The target is a bacterial TIGR03667 family PPOX class F420-dependent oxidoreductase.

Target sequence: MSGQYRGVSRLDPGDPMAKSVSERLTSEHVAWLTTVSATGTPQTSPIWFLWNGKDILIYSLESARTRNIRSNPRVSFNFDGNGSGGDIVVIEGDASISDVSPTDEERLLYLEKYKPTMDSYGWTIDDFSKKYKVPVRIAPTKFRYW

Starting binder sequence: SPREAYEQVLEAIRSGEFPEPAAESDSEFGRMLRNYASIFRFFRQRGLLSESIQARLIEKMEEMERAFFGE

Predicted starting complex, target first:
Amino acid sequence: MSGQYRGVSRLDPGDPMAKSVSERLTSEHVAWLTTVSATGTPQTSPIWFLWNGKDILIYSLESARTRNIRSNPRVSFNFDGNGSGGDIVVIEGDASISDVSPTDEERLLYLEKYKPTMDSYGWTIDDFSKKYKVPVRIAPTKFRYW
Amino acid sequence: SPREAYEQVLEAIRSGEFPEPAAESDSEFGRMLRNYASIFRFFRQRGLLSESIQARLIEKMEEMERAFFGE
């Protein structure tokens, strides 16, 4: 049973569906990020991310994703649904690559979230950090969920 | 013992020095303890172990103690 469609610029804590979206932003480990090339080609790839209550932090490889963001900040971020078109969360946003490093608290929370997953791949924190060097921020402009 | 392992990691965080690793169990507690030890080492090795990060790690260790040994 899916809920009624919502398309909002901010999550209303009084809405149970919006609360569920916030909980998924904390608990979900993988999202799909779509970026758009300079010529208009959408490209979708999986990401790890940290939700801080306001925006989304990603550590990225230098890749098509970061090149696209530098030329076009408009992105779409989504979770898996339930396989039947329900339990959908899509976030439209503005992505940026900032010279300002993530805070030490953000680094700690990110590592706390993903250290077990790094272990499952046989990666050390150093292995990850040497490769995924580019901090990307996504500022949500619209939450779409049902 | 699991409490001895916990006390060793907590002391390392408080002192800023890490002793030689001991054998650890694969329990949920053991995995969590190894995770925080690894995170501590990351910050220490990079000169990022500020007083605020140290305090935060100690806070997480205390949460863990309550969850596994506490009331």
């Amino acid at each position: 049973m899916s809920g009624q469609y919502r398309g909002v610029s901010r999550l209303d804590p009084g809405d149970p569906m919006a609360k569920s979206v916030s909980e998924r932003l904390t608990s979900e480990h993988v999202a799909w990020l779509t970026t758009v090339s300079a010529t208009g080609t959408p490209q979708t790839s999986p990401i790890w991310f940290l939700w801080n209550g306001k925006d989304i932090l990603i550590y990225s490889l230098e890749s098509a994703r970061t090149r696209n963001i530098r030329s076009n900040p408009r992105v779409s971020f989504n979770f898996d649904g339930n396989g039947s078109g329900g339990d959908i969360v899509v976030i439209e946003g503005d992505a940026s690559i900032s010279d300002v490093s993530p805070t030490d608290e953000e680094r700690l929370l990110y590592l706390e979230k993903y250290k077990p997953t790094m272990d499952s791949y046989g990666w050390t924190i150093d292995d990850f950090s040497k490769k995924y060097k580019v901090p990307v921020r996504i500022a949500p402009t619209k939450f779409r969920y049902w | 013992s699991p409490r001895e392992a916990y006390e060793q990691v907590l002391e390392a965080i408080r002192s800023g020095e890490f002793p030689e690793p001991a054998a650890e169990s694969d329990s949920e507690f053991g995995r969590m303890l190894r995770n925080y030890a690894s995170i501590f080492r990351f910050f220490r090795q990079r000169g990022l172990l500020s007083e605020s990060i140290q305090a935060r790690l100690i806070e997480k260790m205390e949460e863990m103690e309550r969850a596994f040994f506490g009331e």

All structures and binding outcomes described here were computed, and none was measured.

## Variant 1

Y36→E + Q45→V in the binder's second helix gave a large predicted gain, and this variant became the template. Y36 had packed against and hydrogen-bonded to the target's E112, whereas E36 placed a like charge beside it. V45 lost a marginal contact with the target's D126, and binder I39 gained packing against target K115. These contacts do not readily explain the gain, and neither replacement was tested alone.

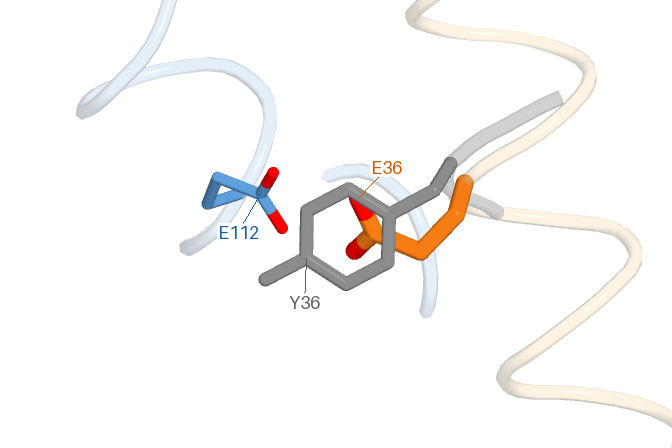
Y36→E beside target E112, with the old side chain gray, the new one orange and target residues blue. Each close-up shows one of several predicted models, with close polar atoms joined by dashes; some don't hold up in repeat predictions, and the text doesn't count them.

## Variant 2

F43→Q + L48→Y + R56→M + L57→E was predicted to bind far worse, and the template was kept. The variant could not be placed reliably on the target. F43 had rested against the target's D104, R107 and L108, and both R56 and L57 had covered L108. Polar side chains at 43 and 57 probably suited this leucine poorly, although the loss of R56's salt bridge to target E105 may also have mattered.

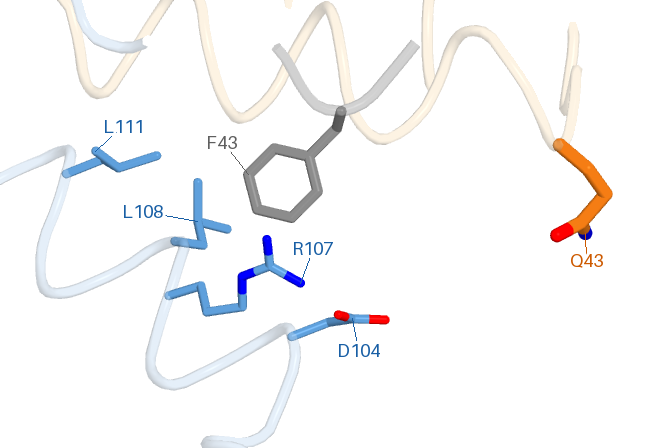
F43→Q, overlaid on the template's pose, with target D104, R107, L108 and L111.

## Variant 3

With L48→E + I53→V + R56→F + K60→R, predicted affinity decreased, so the template stayed. E48 formed a salt bridge with the target's R107, and V53 still packed against D104 and L108. F56 gave up the salt bridge to target E105 but lay across L108, L109 and E112, while R60 paired with E112. Elsewhere, binder N35 lost its hydrogen bond to target K115, and I39 its packing there. The new contacts looked reasonable, and no single replacement could be blamed.

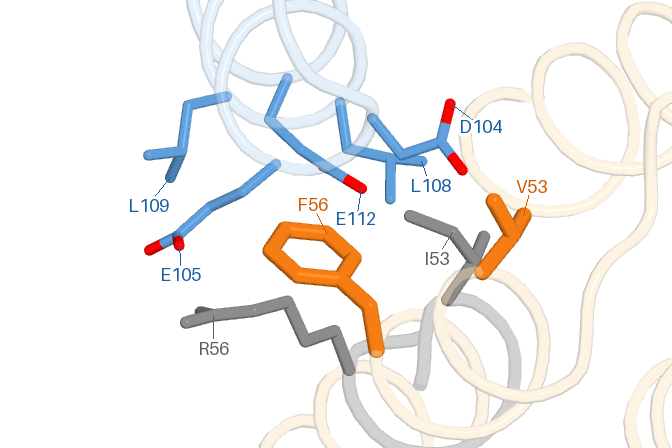
R56→F and I53→V with target D104, E105, L108, L109 and E112.

## Variant 4

N35→E + F43→E + R46→K + K60→Y produced a large predicted loss and was dropped. Its binding position was uncertain. In the template, these residues had contacted the target's K115, L108, D126 and E112, respectively. Exchanging the F43 ring for a carboxylate near the target's nonpolar L108 and acidic D104 was a plausible cause, though only one of several.

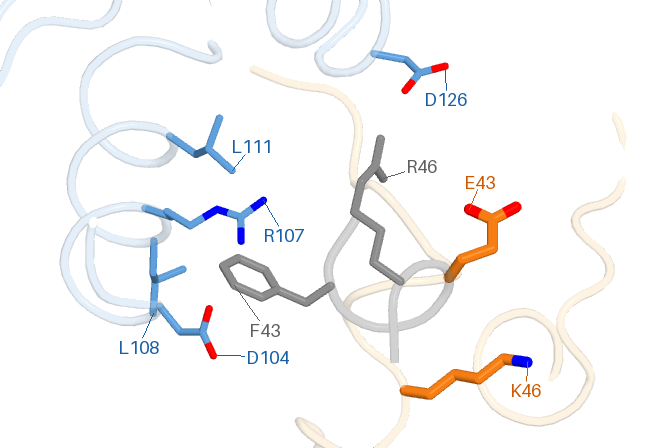
F43→E and R46→K, overlaid on the template's pose, with target D104, R107, L108, L111 and D126.

## Variant 5

S38→Q + F42→Y + F43→L + L48→E was expected to be a much weaker binder and was not kept. Q38 hydrogen-bonded to the target's K115, Y42 hydrogen-bonded to S129, and E48 paired with R107. However, L43 only grazed R107 and L111, and neither it nor binder I53 packed against target L108. This suggested that added polar contacts could not make up for poorer nonpolar packing.

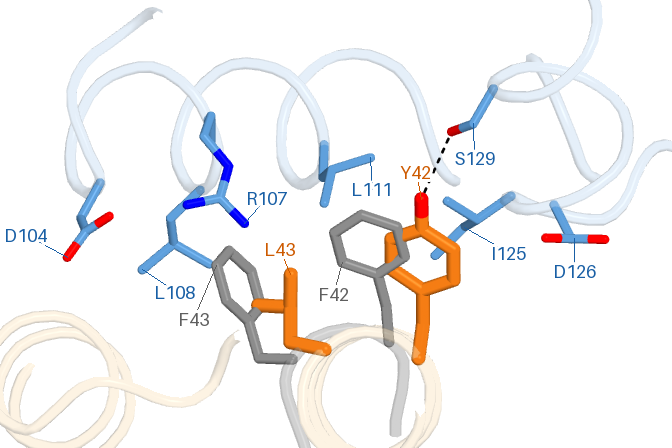
F42→Y and F43→L among target residues including R107, L108, L111, I125 and S129.

## Variant 6

S50→T alone led to a large predicted loss, leaving the template unchanged. S50, in the loop between the binder's second and third helices, had made no stable target contact. T50 brushed the target's D104, and binder I39 lost its packing against target K115. The contacts explained little, but threonine's extra methyl group may have disturbed the loop.

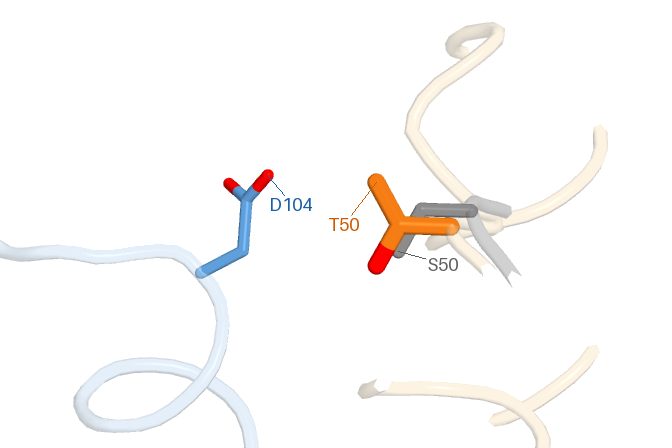
S50→T near target D104.

## Variant 7

Predicted affinity fell sharply with K60→R, which was discarded. K60, in the binder's third helix, had packed against the target's E112, but the arginine variant had no dependable docked position. Because the charge was conserved, the bulkier guanidinium group may have been the difficulty.

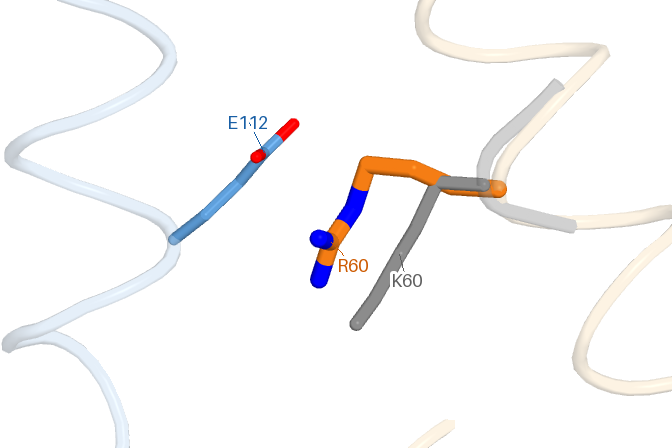
K60→R near target E112.

## Variant 8

E36→K + S38→D + L48→Q + I53→V was predicted to bind worse, and the template remained. K36 removed the like charge beside the target's E112 but found no lasting partner. D38 formed a salt bridge with target K115, and Q48 hydrogen-bonded to R107. Meanwhile, V53 lost packing against target L108, I39 against K115 and F43 against D104. Those losses may have outweighed the new polar contacts.

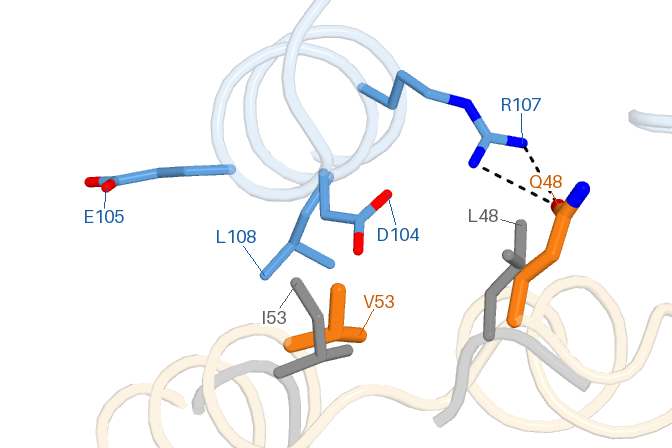
I53→V and L48→Q with target D104, E105, R107 and L108.

## Variant 9

S38→D on its own gave a predicted gain and was adopted into the template. The serine had scarcely reached the target's K115 and I125. Aspartate packed against K115 and formed a salt bridge with it, which apparently outweighed the nearby like charge of target D119. A useful replacement had thus been hidden within variant 8.

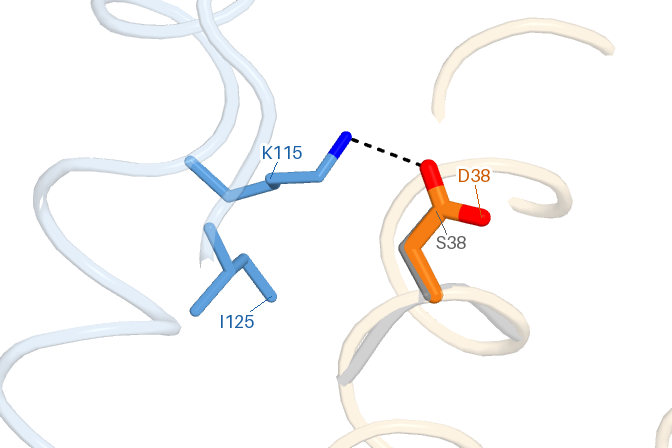
S38→D with target K115 and I125.

## Variant 10

Predicted affinity increased with N35→I + L48→E + I53→V + R56→F, and all four entered the template. I35 traded a hydrogen bond to the target's K115 for packing against both K115 and P116. E48 paired with target R107, V53 stayed against D104 and L108, and F56 covered L108, L109 and E112. There were apparent costs: binder F42 left target L111, and binder R46 lost its salt bridge to D126 and lay near the like-charged R107.

Three of these replacements had appeared in variant 3. Here they came with I35, D38 and K60 instead of N35, S38 and R60. Avoiding arginine at 60 may have helped, as variant 7 suggested, but the contributions could not be separated.

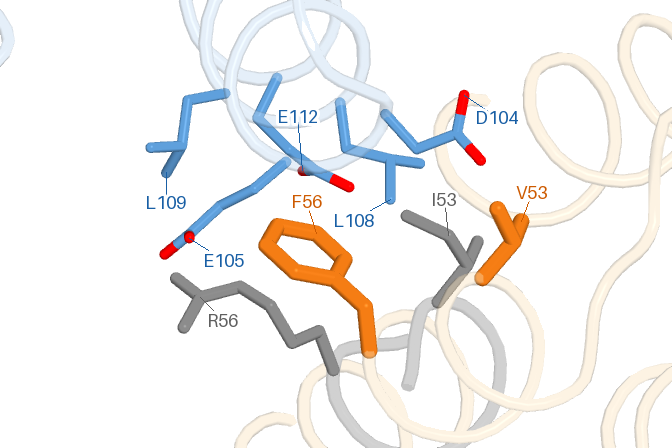
R56→F and I53→V beside target D104, E105, L108, L109 and E112.

## Variant 11

I39→W + F42→R + F43→Y + E48→Q was expected to be a far weaker binder and was set aside. No reliable complex emerged. I39 had packed against the target's L111 and E112, F42 against I125 and S129, and F43 against R107 and L108. Added bulk, charge and polarity probably fitted this surface badly, and Q48 could not preserve the salt bridge to target R107.

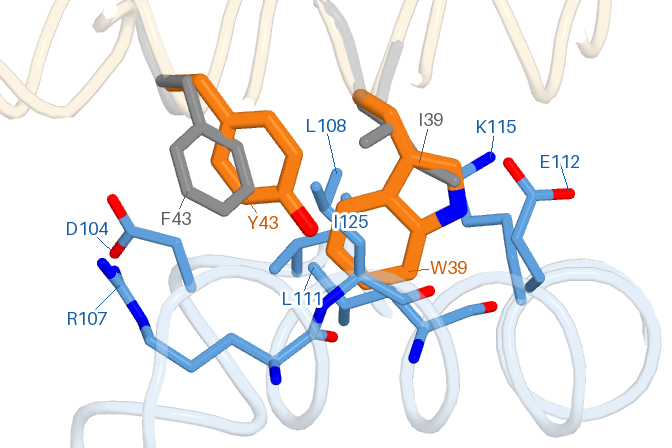
F43→Y and I39→W, overlaid on the template's pose, with target residues including R107, L108, L111 and E112.

## Variant 12

A large predicted loss followed R34→W, so the template was retained. R34, in the binder's second helix, had made only a glancing contact with the target's K115, yet the variant could not be docked with any certainty. The interface contacts did not account for this.

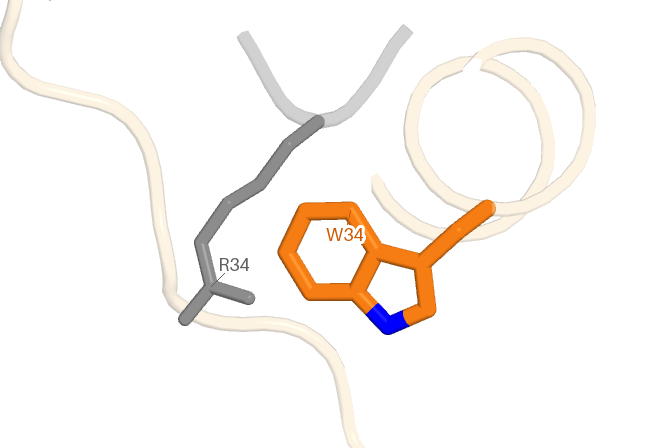
R34→W, overlaid on the template's pose, with no target residue close enough to be drawn.

## Variant 13

A55→S left predicted affinity essentially unchanged and was not carried forward. Neither side chain at this position in the binder's third helix made a persistent target contact, consistent with tolerance of a small change outside the interface.

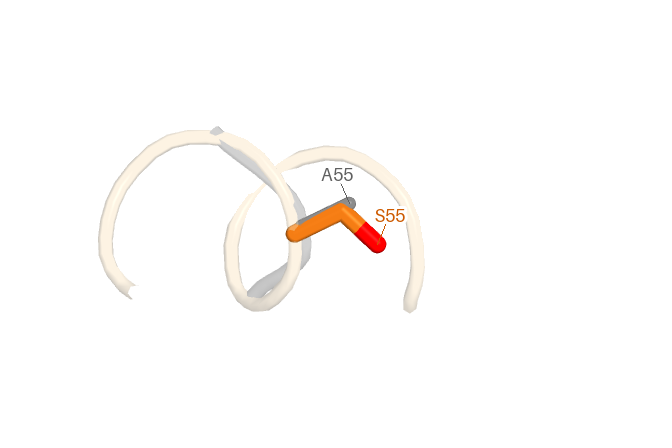
A55→S, with no target residue close enough to be drawn.

## Variant 14

K60→E was predicted to bind much worse, and the template kept its lysine. E60 still packed against the target's E112 but now brought a negative charge to it, with binder E36 already near that residue. Repulsion was a likely contributor, although the earlier arginine result showed that positive charge alone was not enough here.

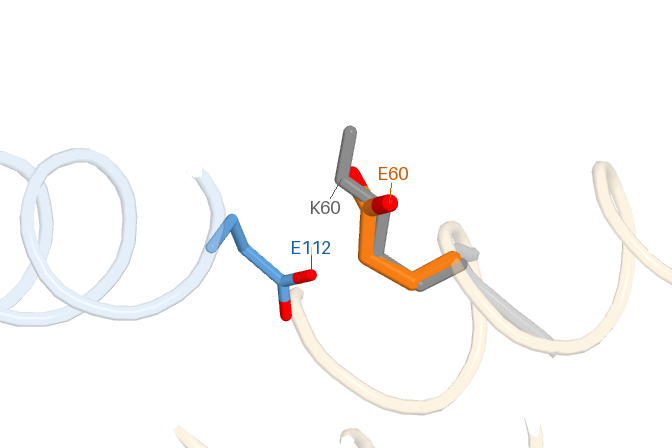
K60→E beside target E112.

## Variant 15

For E36→G + I39→K, predicted affinity decreased steeply, and both replacements were dropped. The variant's placement on the target was unresolved. Lysine put a charge where I39 had packed against the target's L111 and E112. Glycine removed a like charge near E112 but may have destabilized the binder's helix. Either could have been responsible.

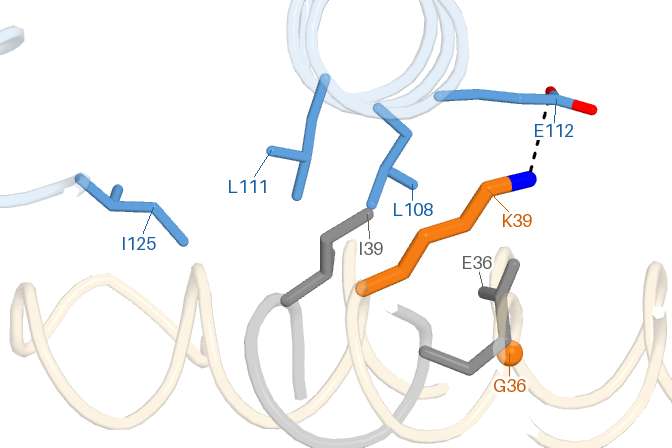
I39→K and E36→G with target L108, L111, E112 and I125.

## Variant 16

S50→T + K60→R gave a large predicted loss, and the template stood. T50 and binder S52 hydrogen-bonded to the target's D104, and R60 formed a salt bridge with E112. These favorable-looking contacts did not explain the result, which nevertheless agreed with the predicted losses for each replacement alone on an earlier template.

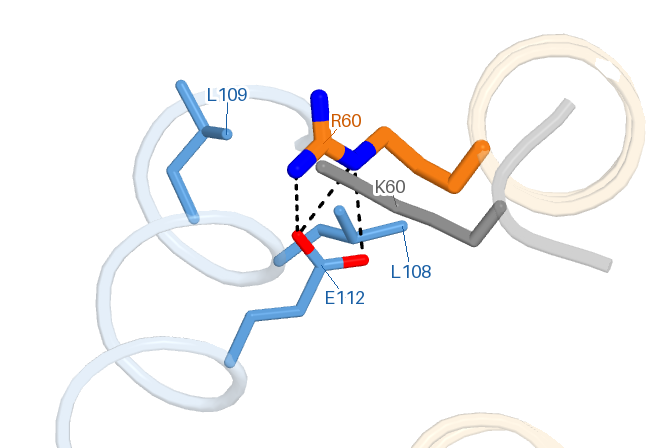
K60→R with target L108, L109 and E112.

## The final design

Variant 10 was the best overall. It carried N35→I + Y36→E + S38→D + Q45→V + L48→E + I53→V + R56→F, had a confidently modelled interface, and was predicted to bind far better than the starting design.

Final binder sequence: SPREAYEQVLEAIRSGEFPEPAAESDSEFGRMLRIEADIFRFFRVRGELSESVQAFLIEKMEEMERAFFGE

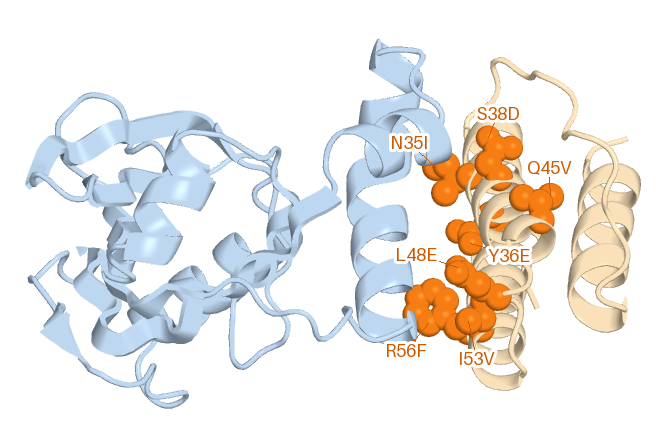
The final complex, with the target pale blue, the binder pale orange and side chains that differ from the start shown as orange spheres.

The predictions favored nonpolar coverage of the target's L108, L109, L111 and I125, supplied by binder I39, F42, F43, V53, F56 and L57, with I35 against target K115 and P116. Around this core they favored an aspartate at 38 facing target K115, a lysine at 60 against target E112, and a loop serine at 50, each supported by single replacements. E48, paired with target R107, belonged to the best combination, but like E36, V45, I35, V53 and F56 it was never tested alone.

The predictions disfavored arginine or glutamate at binder position 60, threonine at 50 and tryptophan at 34. Every variant that replaced I39, F42, F43 or L57 was also predicted to bind far worse, though always with other changes present. Overall, they favored preserving the nonpolar packing, and extra hydrogen bonds or salt bridges did not reliably bring a predicted gain.